# Varying a nanobody against ribosomal protein bS6

The target was bS6, a protein of the small subunit of the bacterial ribosome.

Target sequence: MRDYELVLLVSPDVGDEGFPATVERVSKFIQDRGGEIKNVDQWGRRRLAYQIRRFNEGFYAVTHFSLEPNEVRSLEGNLDLAEDILRHLVVRHEEVPPPPPRRERAPASAQADAPSGKE

Starting nanobody: QVQLVESGGGVVQAGGSLRLSCAASGSTDLVLREAWYRQAPGNVRRLVAAITGPDSGINYEDSVRGRFTISRDNAENTVSLQMNSLKPEDTAIYYCNVRQYIMDRGKLQNSWGQGTQVTVSS

Co-folded model of the target and the binder:
């Protein structure tokens, strides 16, 4: 059992009433594979960053769930075949984002003048 | 992709106030979380405040609760941190962090600003 996040982009053709039903169907698929739904954020209708097929908008949902790692491929395969799902992404759940890579001091190995942000 | 521009840092006397702003430019992908972190000299970077989820749930580090206020301006595409009753312990580099879904790349990404120095003199 590991924790994951699922980002769903659902076709606007399902409509406002169809969107929750699509999310519930995916949640049930996860549960049928022995998974547990921990949280579902329904972000609702959003304009897309670029057009997908003929759509300029879609419904977003983000689901926090647990599932055995070997069942994740089954979930992704199910999502790939669903005609009402435009995009999906499964990633490991992460409570705290990693910090950015530490930047080496500019003159760490050479005595180049550091940016003079002093005063 | 998304560029984050922080502003509002500076030097202030204890008890004073500063307002940090973080402006996002570029992508209109789904923004899942907006946060401020800080890093004092010799310490690790730690969460100060965050706005998370479609219901805009807000979380604060205990030491800033009641003194700092995080807010989002959707029209300006900015997130701000109002810092009141500042203490010398608040001295740190403050970083804006945004977690978003990037549709073009099919990934969740954490973007960081370059940091803005806040120095509180006693």
């Amino acid at each position: 059992m590991r924790d994951y996040e699922l980002v769903l982009l659902v076709s606007p053709d399902v409509g406002d009433e169809g969107f929750p039903a699509t999310v519930e169907r995916v949640s049930k698929f996860i549960q049928d594979r022995g998974g547990e739904i921990k949280n579902v954020d329904q972000w609702g209708r959003r304009r897309l960053a670029y057009q997908i097929r003929r759509f300029n908008e879609g419904f977003y949902a983000v689901t926090h769930f647990s599932l055995e790692p070997n069942e994740v491929r089954s979930l992704e395969g199910n999502l790939d075949l669903a005609e009402d799902i435009l995009r999906h992404l499964v990633v490991r759940h992460e409570e705290v984002p990693p910090p950015p890579p530490r930047r080496e001091r500019a003159p760490a190995s050479a005595q180049a003048d550091a940016p003079s942000g002093k005063e | 992709q998304v560029q984050l521009v922080e502003s509002g840092g500076g030097v202030v006397q204890a008890g004073g106030s500063l307002r940090l702003s973080c402006a996002a430019s570029g992508s209109t992908d789904l923004v899942l979380r907006e946060a401020w972190y800080r890093q004092a000299p010799g310490n690790v970077r730690r969460l100060v405040a965050a706005i998370t989820g479609p219901d805009s749930g807000i979380n604060y580090e205990d030491s800033v609760r009641g003194r700092f206020t995080i807010s989002r301006d959707n029209a300006e595409n900015t997130v701000s941190l109002q810092m009141n009753s500042l203490k010398p312990e608040d001295t740190a580099i403050y970083y804006c962090n945004v977690r978003q879904y990037i549709m073009d790349r099919g990934k969740l990404q954490n973007s960081w600003g370059q940091g803005t120095q806040v120095t509180v003199s006693s």

The site spanned a β-sheet and its adjoining loops. Target strands supplied the hydrophobic V7, L9, W43, Y60, V62, L89 and V91 alongside the polar E5, D41, Q42, R46 and R87. One loop carried L48, A49, Y50 and I52, while a proline-rich stretch ran from E95 to P100.

All structures and binding effects described here were computed, and none was measured. Each variant was compared with the baseline, the best design up to that point. Numbering is sequential along each chain rather than by an antibody scheme.

## T28D+L32M+P54L

In the binder's CDR1, T28 had no steady contact and L32 lay against target W43. In CDR2, P54 rested on target D41, Q42 and W43. Predicted binding of this mutant was greatly diminished. No reliable pose emerged. Altering two neighbors of W43 may have disrupted that patch, but no single change could be blamed.

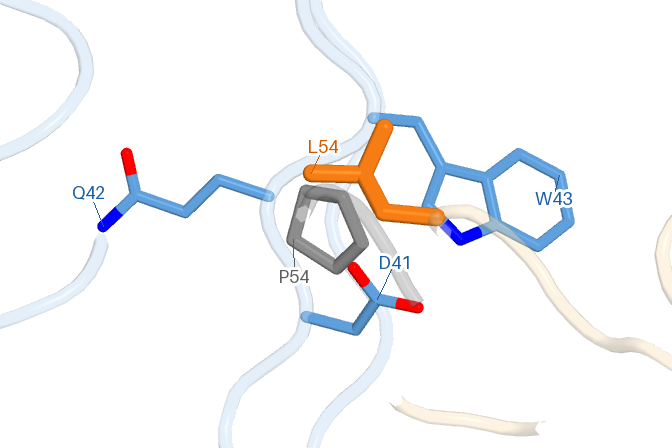
P54L beside target D41, Q42 and W43, with the old side chain gray, the new one orange and target residues blue. Only one of the repeated predictions is pictured each time, with dashes for its possible hydrogen bonds; the discussion ignores those that don't recur across predictions.

## L30W

Binder L30, in CDR1, nestled against target W43 and Y60. Following L30W, the nanobody was predicted to bind far less tightly. It could not be placed with confidence, probably because the rigid indole was too bulky for a space that suited leucine.

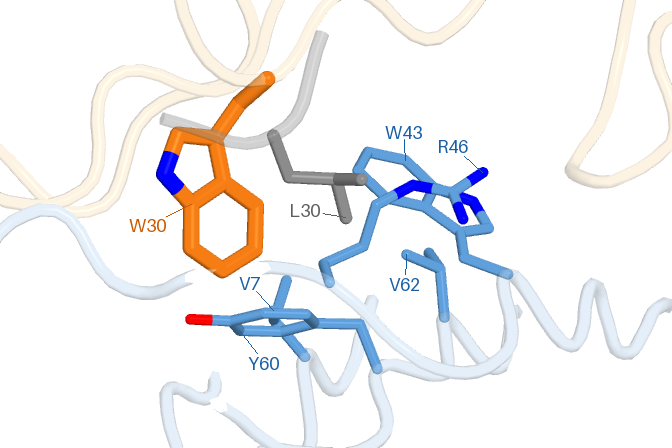
L30W with target V7, W43, R46, Y60 and V62.

## T28I+R33M+K107S

Besides replacing T28, this variant changed CDR1 R33, which grazed target P97, and CDR3 K107, which grazed target L89. The model indicated severely impaired binding. The nanobody adopted a different pose, with I28 brushing target A49, M33 making no steady contact and S107 just reaching L89. Two positive charges had been removed, but such slight contacts did not explain the loss.

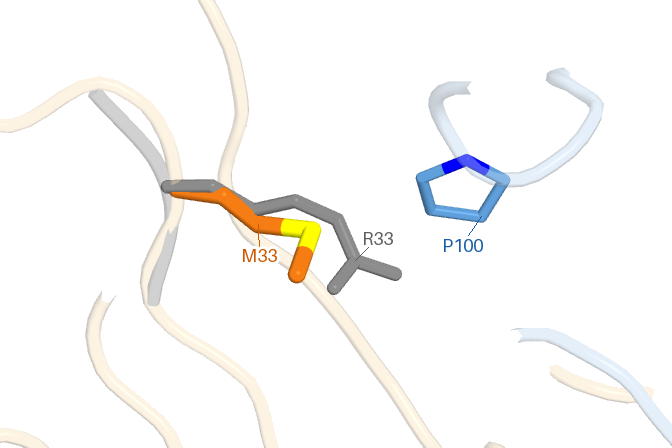
R33M near target P100, with the old binder laid onto the new pose.

## T28D

Here binder T28, which had no regular partner on the target, was changed alone. The mutant's predicted binding was diminished. D28 lightly touched target A49, and framework Y37 lost its packing on target P97. The added negative charge may have been unfavorable, although the contacts gave no clear cause.

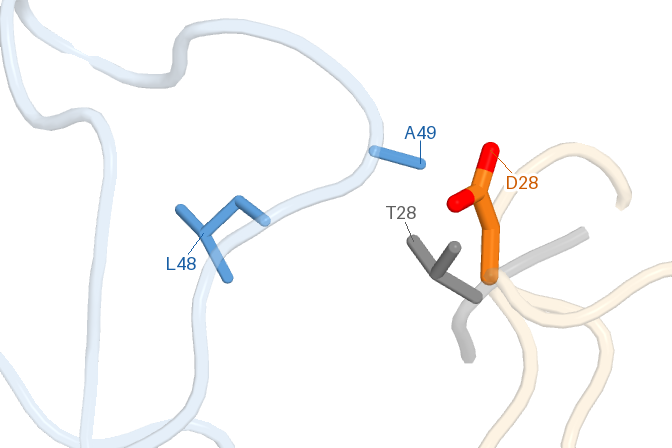
T28D near target L48 and A49.

## P54G+M103I+N110Y

Binder P54 sat on target D41, Q42 and W43. In CDR3, M103 lay along target L48, A49, Y50 and I52, and N110 met target P97. Following these changes, the nanobody was expected to bind less tightly.

G54 only skimmed its patch. I103 kept Y50 and I52 and made a backbone hydrogen bond to Y50, but no longer packed on L48 or A49. Y110 stayed on P97. Elsewhere, binder Y37 reached target V96, binder T52 hydrogen-bonded to target D41, and the backbone of binder G53 bonded to target R46, while binder L108 left target V7. The lost packing plausibly outweighed the new bonds.

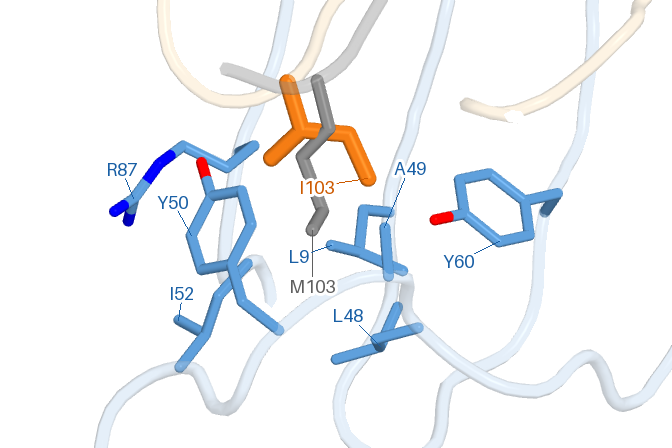
M103I with target L9, L48, A49, Y50, I52, Y60 and R87.

## P54T

This change replaced only the CDR2 proline covering target D41, Q42 and W43. The model returned heavily impaired binding, with no dependable pose. Proline both restrains the backbone and offers a compact nonpolar ring, and threonine, though similar in size, probably could not fill those roles.

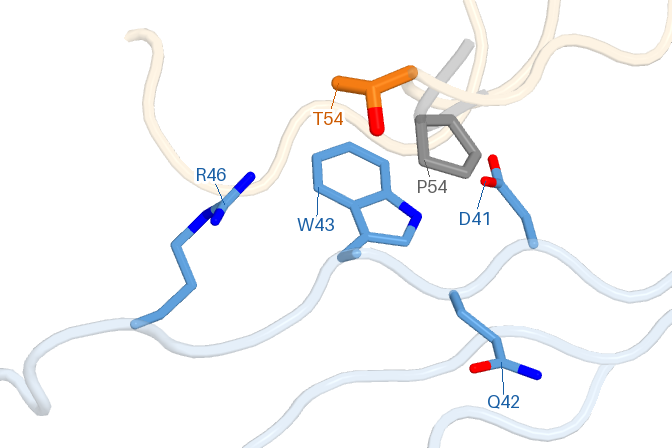
P54T with target D41, Q42, W43 and R46.

## T28E+R99F+K107L

In CDR3, binder R99 formed a salt bridge with target E5. T28 had no steady partner, and K107 sat at the edge of target L89. For this mutant, predicted binding was sharply diminished, and the pose was uncertain. Phenylalanine cannot form a salt bridge, a likely factor, though all three changes also made the binder more negative.

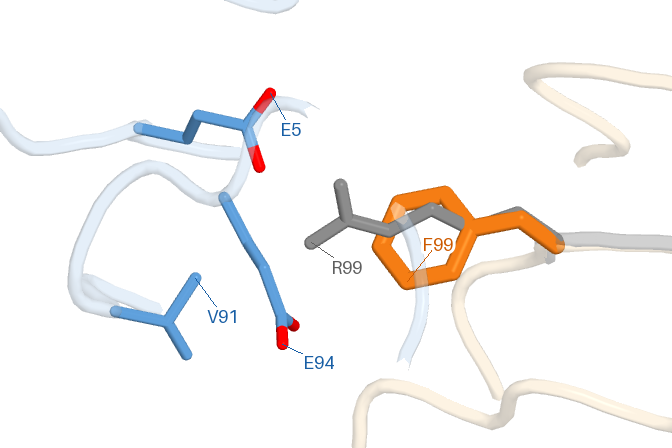
R99F near target E5, V91 and E94, with the variant laid onto the earlier design's pose.

## L30F+P54N+R99H

Binder L30 contacted target W43 and Y60, P54 covered target D41 through W43, and R99 paired with target E5. Following the three changes, binding was predicted to be much weaker. No convincing complex was found. Crowding at position 30, a looser CDR2 and loss of the charge pair could each have contributed.

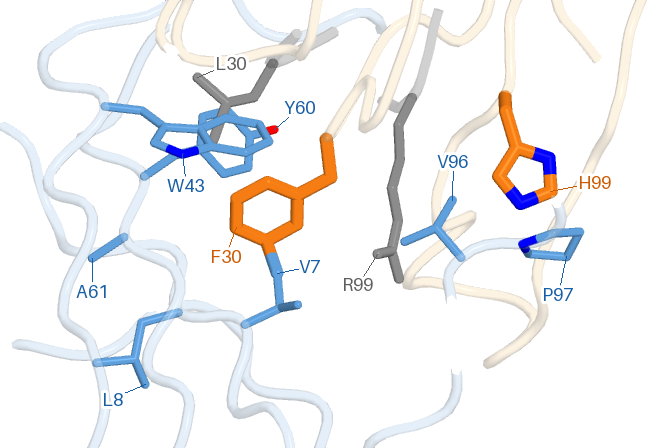
L30F and R99H with target V7, L8, W43, Y60, A61, V96 and P97.

## V31F

Binder V31, in CDR1, made only glancing contact with target W43. The model showed essentially unaltered binding. F31 was just as marginal, while binder R33 now packed on target P97. Position 31 probably faced mostly away from the target, leaving room for a ring with little to gain from it. The change was not kept.

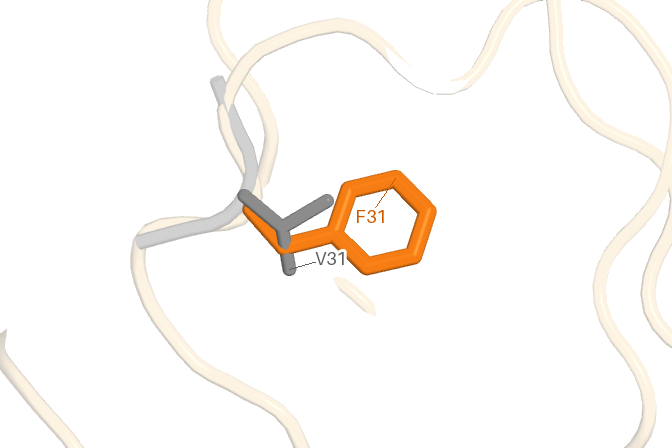
V31F, with no target residue close enough to be drawn.

## P54R+Y101L+M103I

Binder Y101, in CDR3, lay across target V7, Y60 and L89. P54 covered target D41 through W43, and M103 lined the target loop around Y50. This mutant's predicted binding was greatly diminished, and it lacked a trustworthy pose. Leucine may have covered too little of the sheet, but losing the proline or methionine could also have been responsible.

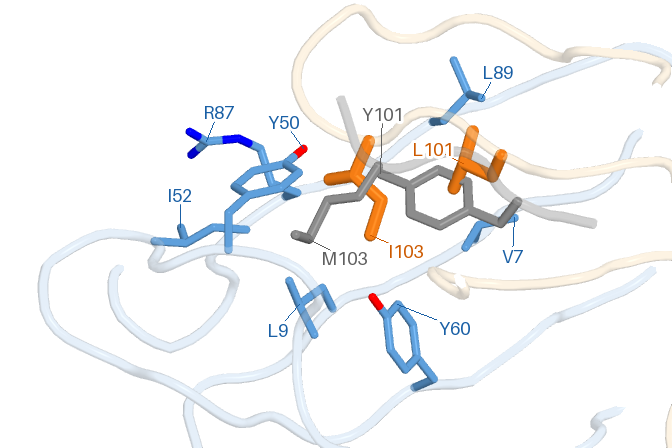
M103I and Y101L with target V7, L9, Y50, I52, Y60, R87 and L89.

## R99H

This variant changed only binder R99, the salt-bridge partner of target E5. Following R99H, the nanobody was expected to bind far less tightly. The pose shifted, and H99 lay against target P97 instead. Histidine is shorter than arginine and mostly neutral at physiological pH, so it probably could not sustain the pairing.

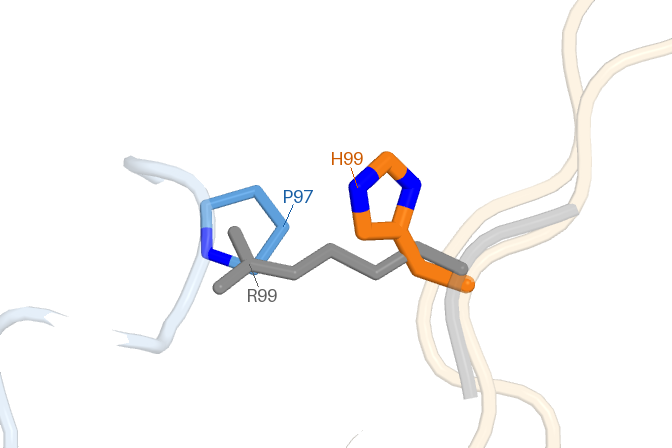
R99H beside target P97, with the old binder laid onto the new pose.

## R99M

Methionine, long and flexible but uncharged, replaced the binder arginine that reached target E5. The model indicated severely impaired binding and gave no reliable pose. Together with the histidine and phenylalanine variants, this suggested that the position needed a positive charge as well as reach.

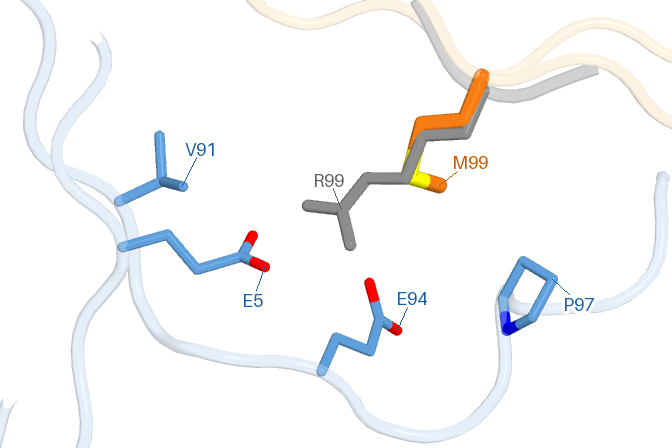
R99M near target E5, V91, E94 and P97, with the variant laid onto the earlier design's pose.

## Y101Q

Binder Y101, whose ring spanned target V7, Y60 and L89, was now changed alone. Predicted binding of the mutant was sharply diminished, and its placement was unresolved. A flexible amide was probably a poor cover for this hydrophobic patch. The earlier variant containing leucine here was also consistent with a need for a broad aromatic face.

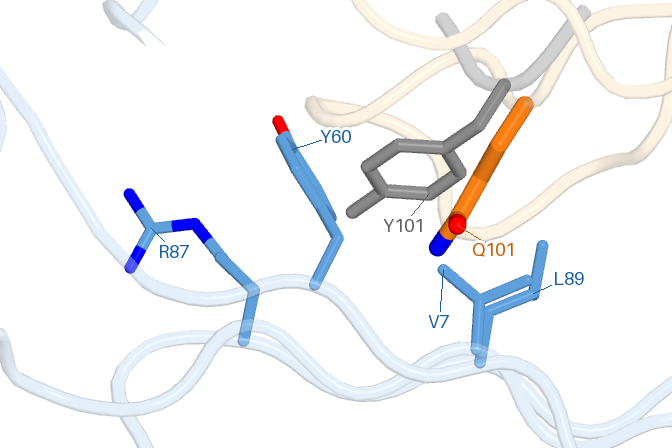
Y101Q near target V7, Y60, R87 and L89, with the variant laid onto the earlier design's pose.

## D55R+D104E+L108I

Binder D55, in CDR2, had no steady contact. In CDR3, D104 rested on target Y50, and L108 on target V7 and V91. Following these changes, the nanobody was predicted to bind more tightly, and the variant became the baseline.

R55 still had no regular partner, and E104 remained on Y50. I108 kept V7 but exchanged V91 for L89. The β-branched isoleucine may have fitted the sheet better, or the charge reversal at 55 may have acted at a distance, perhaps toward target D41. Their contributions could not be separated.

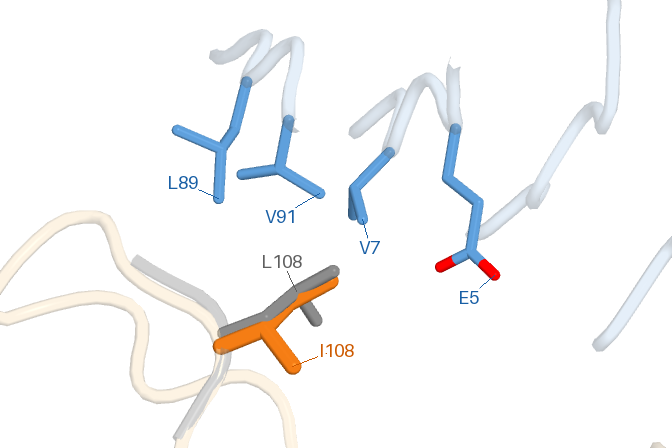
L108I with target E5, V7, L89 and V91.

## E104R

In the new baseline, binder E104 lay against target Y50. The model showed improved binding for E104R, and this variant became the baseline in turn. R104 packed on the same tyrosine, so no new partner explained the gain. Arginine's flat, positive guanidinium group may have suited the aromatic ring better than the carboxylate of aspartate or glutamate.

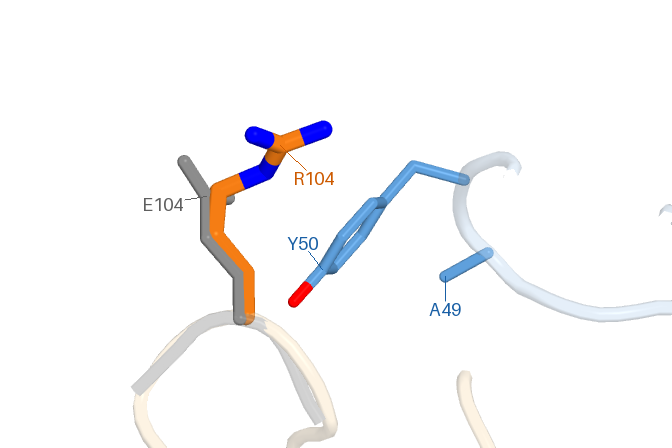
E104R with target A49 and Y50.

## G106F

Binder G106, in CDR3, just brushed target L89. The mutant's predicted binding was diminished, so the baseline stood. F106 packed against target R87, but binder I108 lost its contact with L89. Adding a ring in place of a flexible glycine may have reshaped the loop, trading a useful hydrophobic contact for a poorer one.

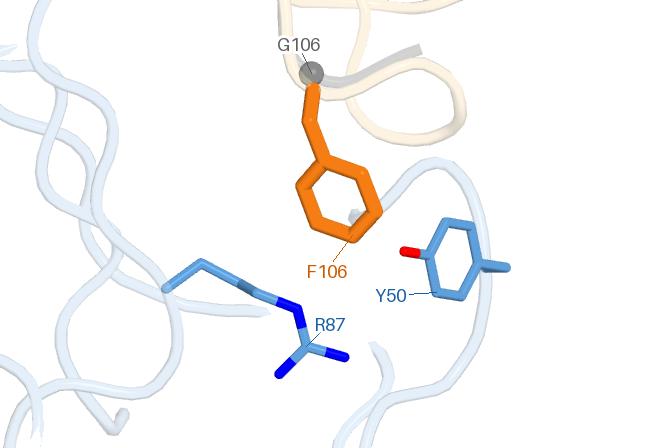
G106F with target Y50 and R87.

## The resulting design

The best design carried D55R+D104R+L108I relative to the start, position 104 having passed through glutamate. It was predicted to bind better than the starting nanobody, and its interface was modelled with confidence.

Final nanobody: QVQLVESGGGVVQAGGSLRLSCAASGSTDLVLREAWYRQAPGNVRRLVAAITGPRSGINYEDSVRGRFTISRDNAENTVSLQMNSLKPEDTAIYYCNVRQYIMRRGKIQNSWGQGTQVTVSS

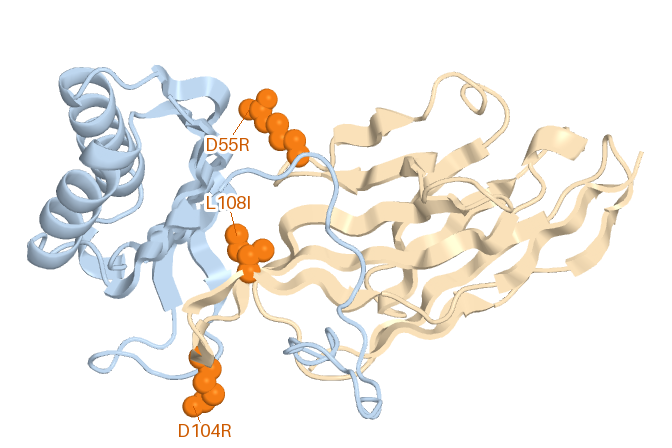
The final complex, with the target pale blue, the binder pale orange and side chains that differ from the start as orange spheres.

## What the target wants from a binder

The predictions favored arginine at binder position 99, paired with target E5, and tyrosine at 101, covering target V7, Y60 and L89. Around target W43, they favored leucine at binder position 30 and proline at 54. Single changes at each of these positions caused large predicted losses.

Along the target loop, arginine at 104 was preferred to glutamate against Y50. Binder M103 on that loop, L32 on W43 and I108 on V7 and L89 supplied hydrophobic packing, although none was tested alone, and neither was R55. Binder Y37, N110 and W112 met target P97, with W112 also covering P99 and P100 and hydrogen-bonding to the P98 backbone. These contacts persisted from the start, but their importance was not isolated.

The predictions argued against large rings at binder positions 30 and 106, loss of the charge at 99, a small or polar replacement at 101, any tested substitute for P54, and aspartate at 28. Position 31 accepted phenylalanine without benefit. New contacts alone were a poor guide, since the variants that gained hydrogen bonds or reached target R87 also lost existing packing and were predicted to bind more weakly.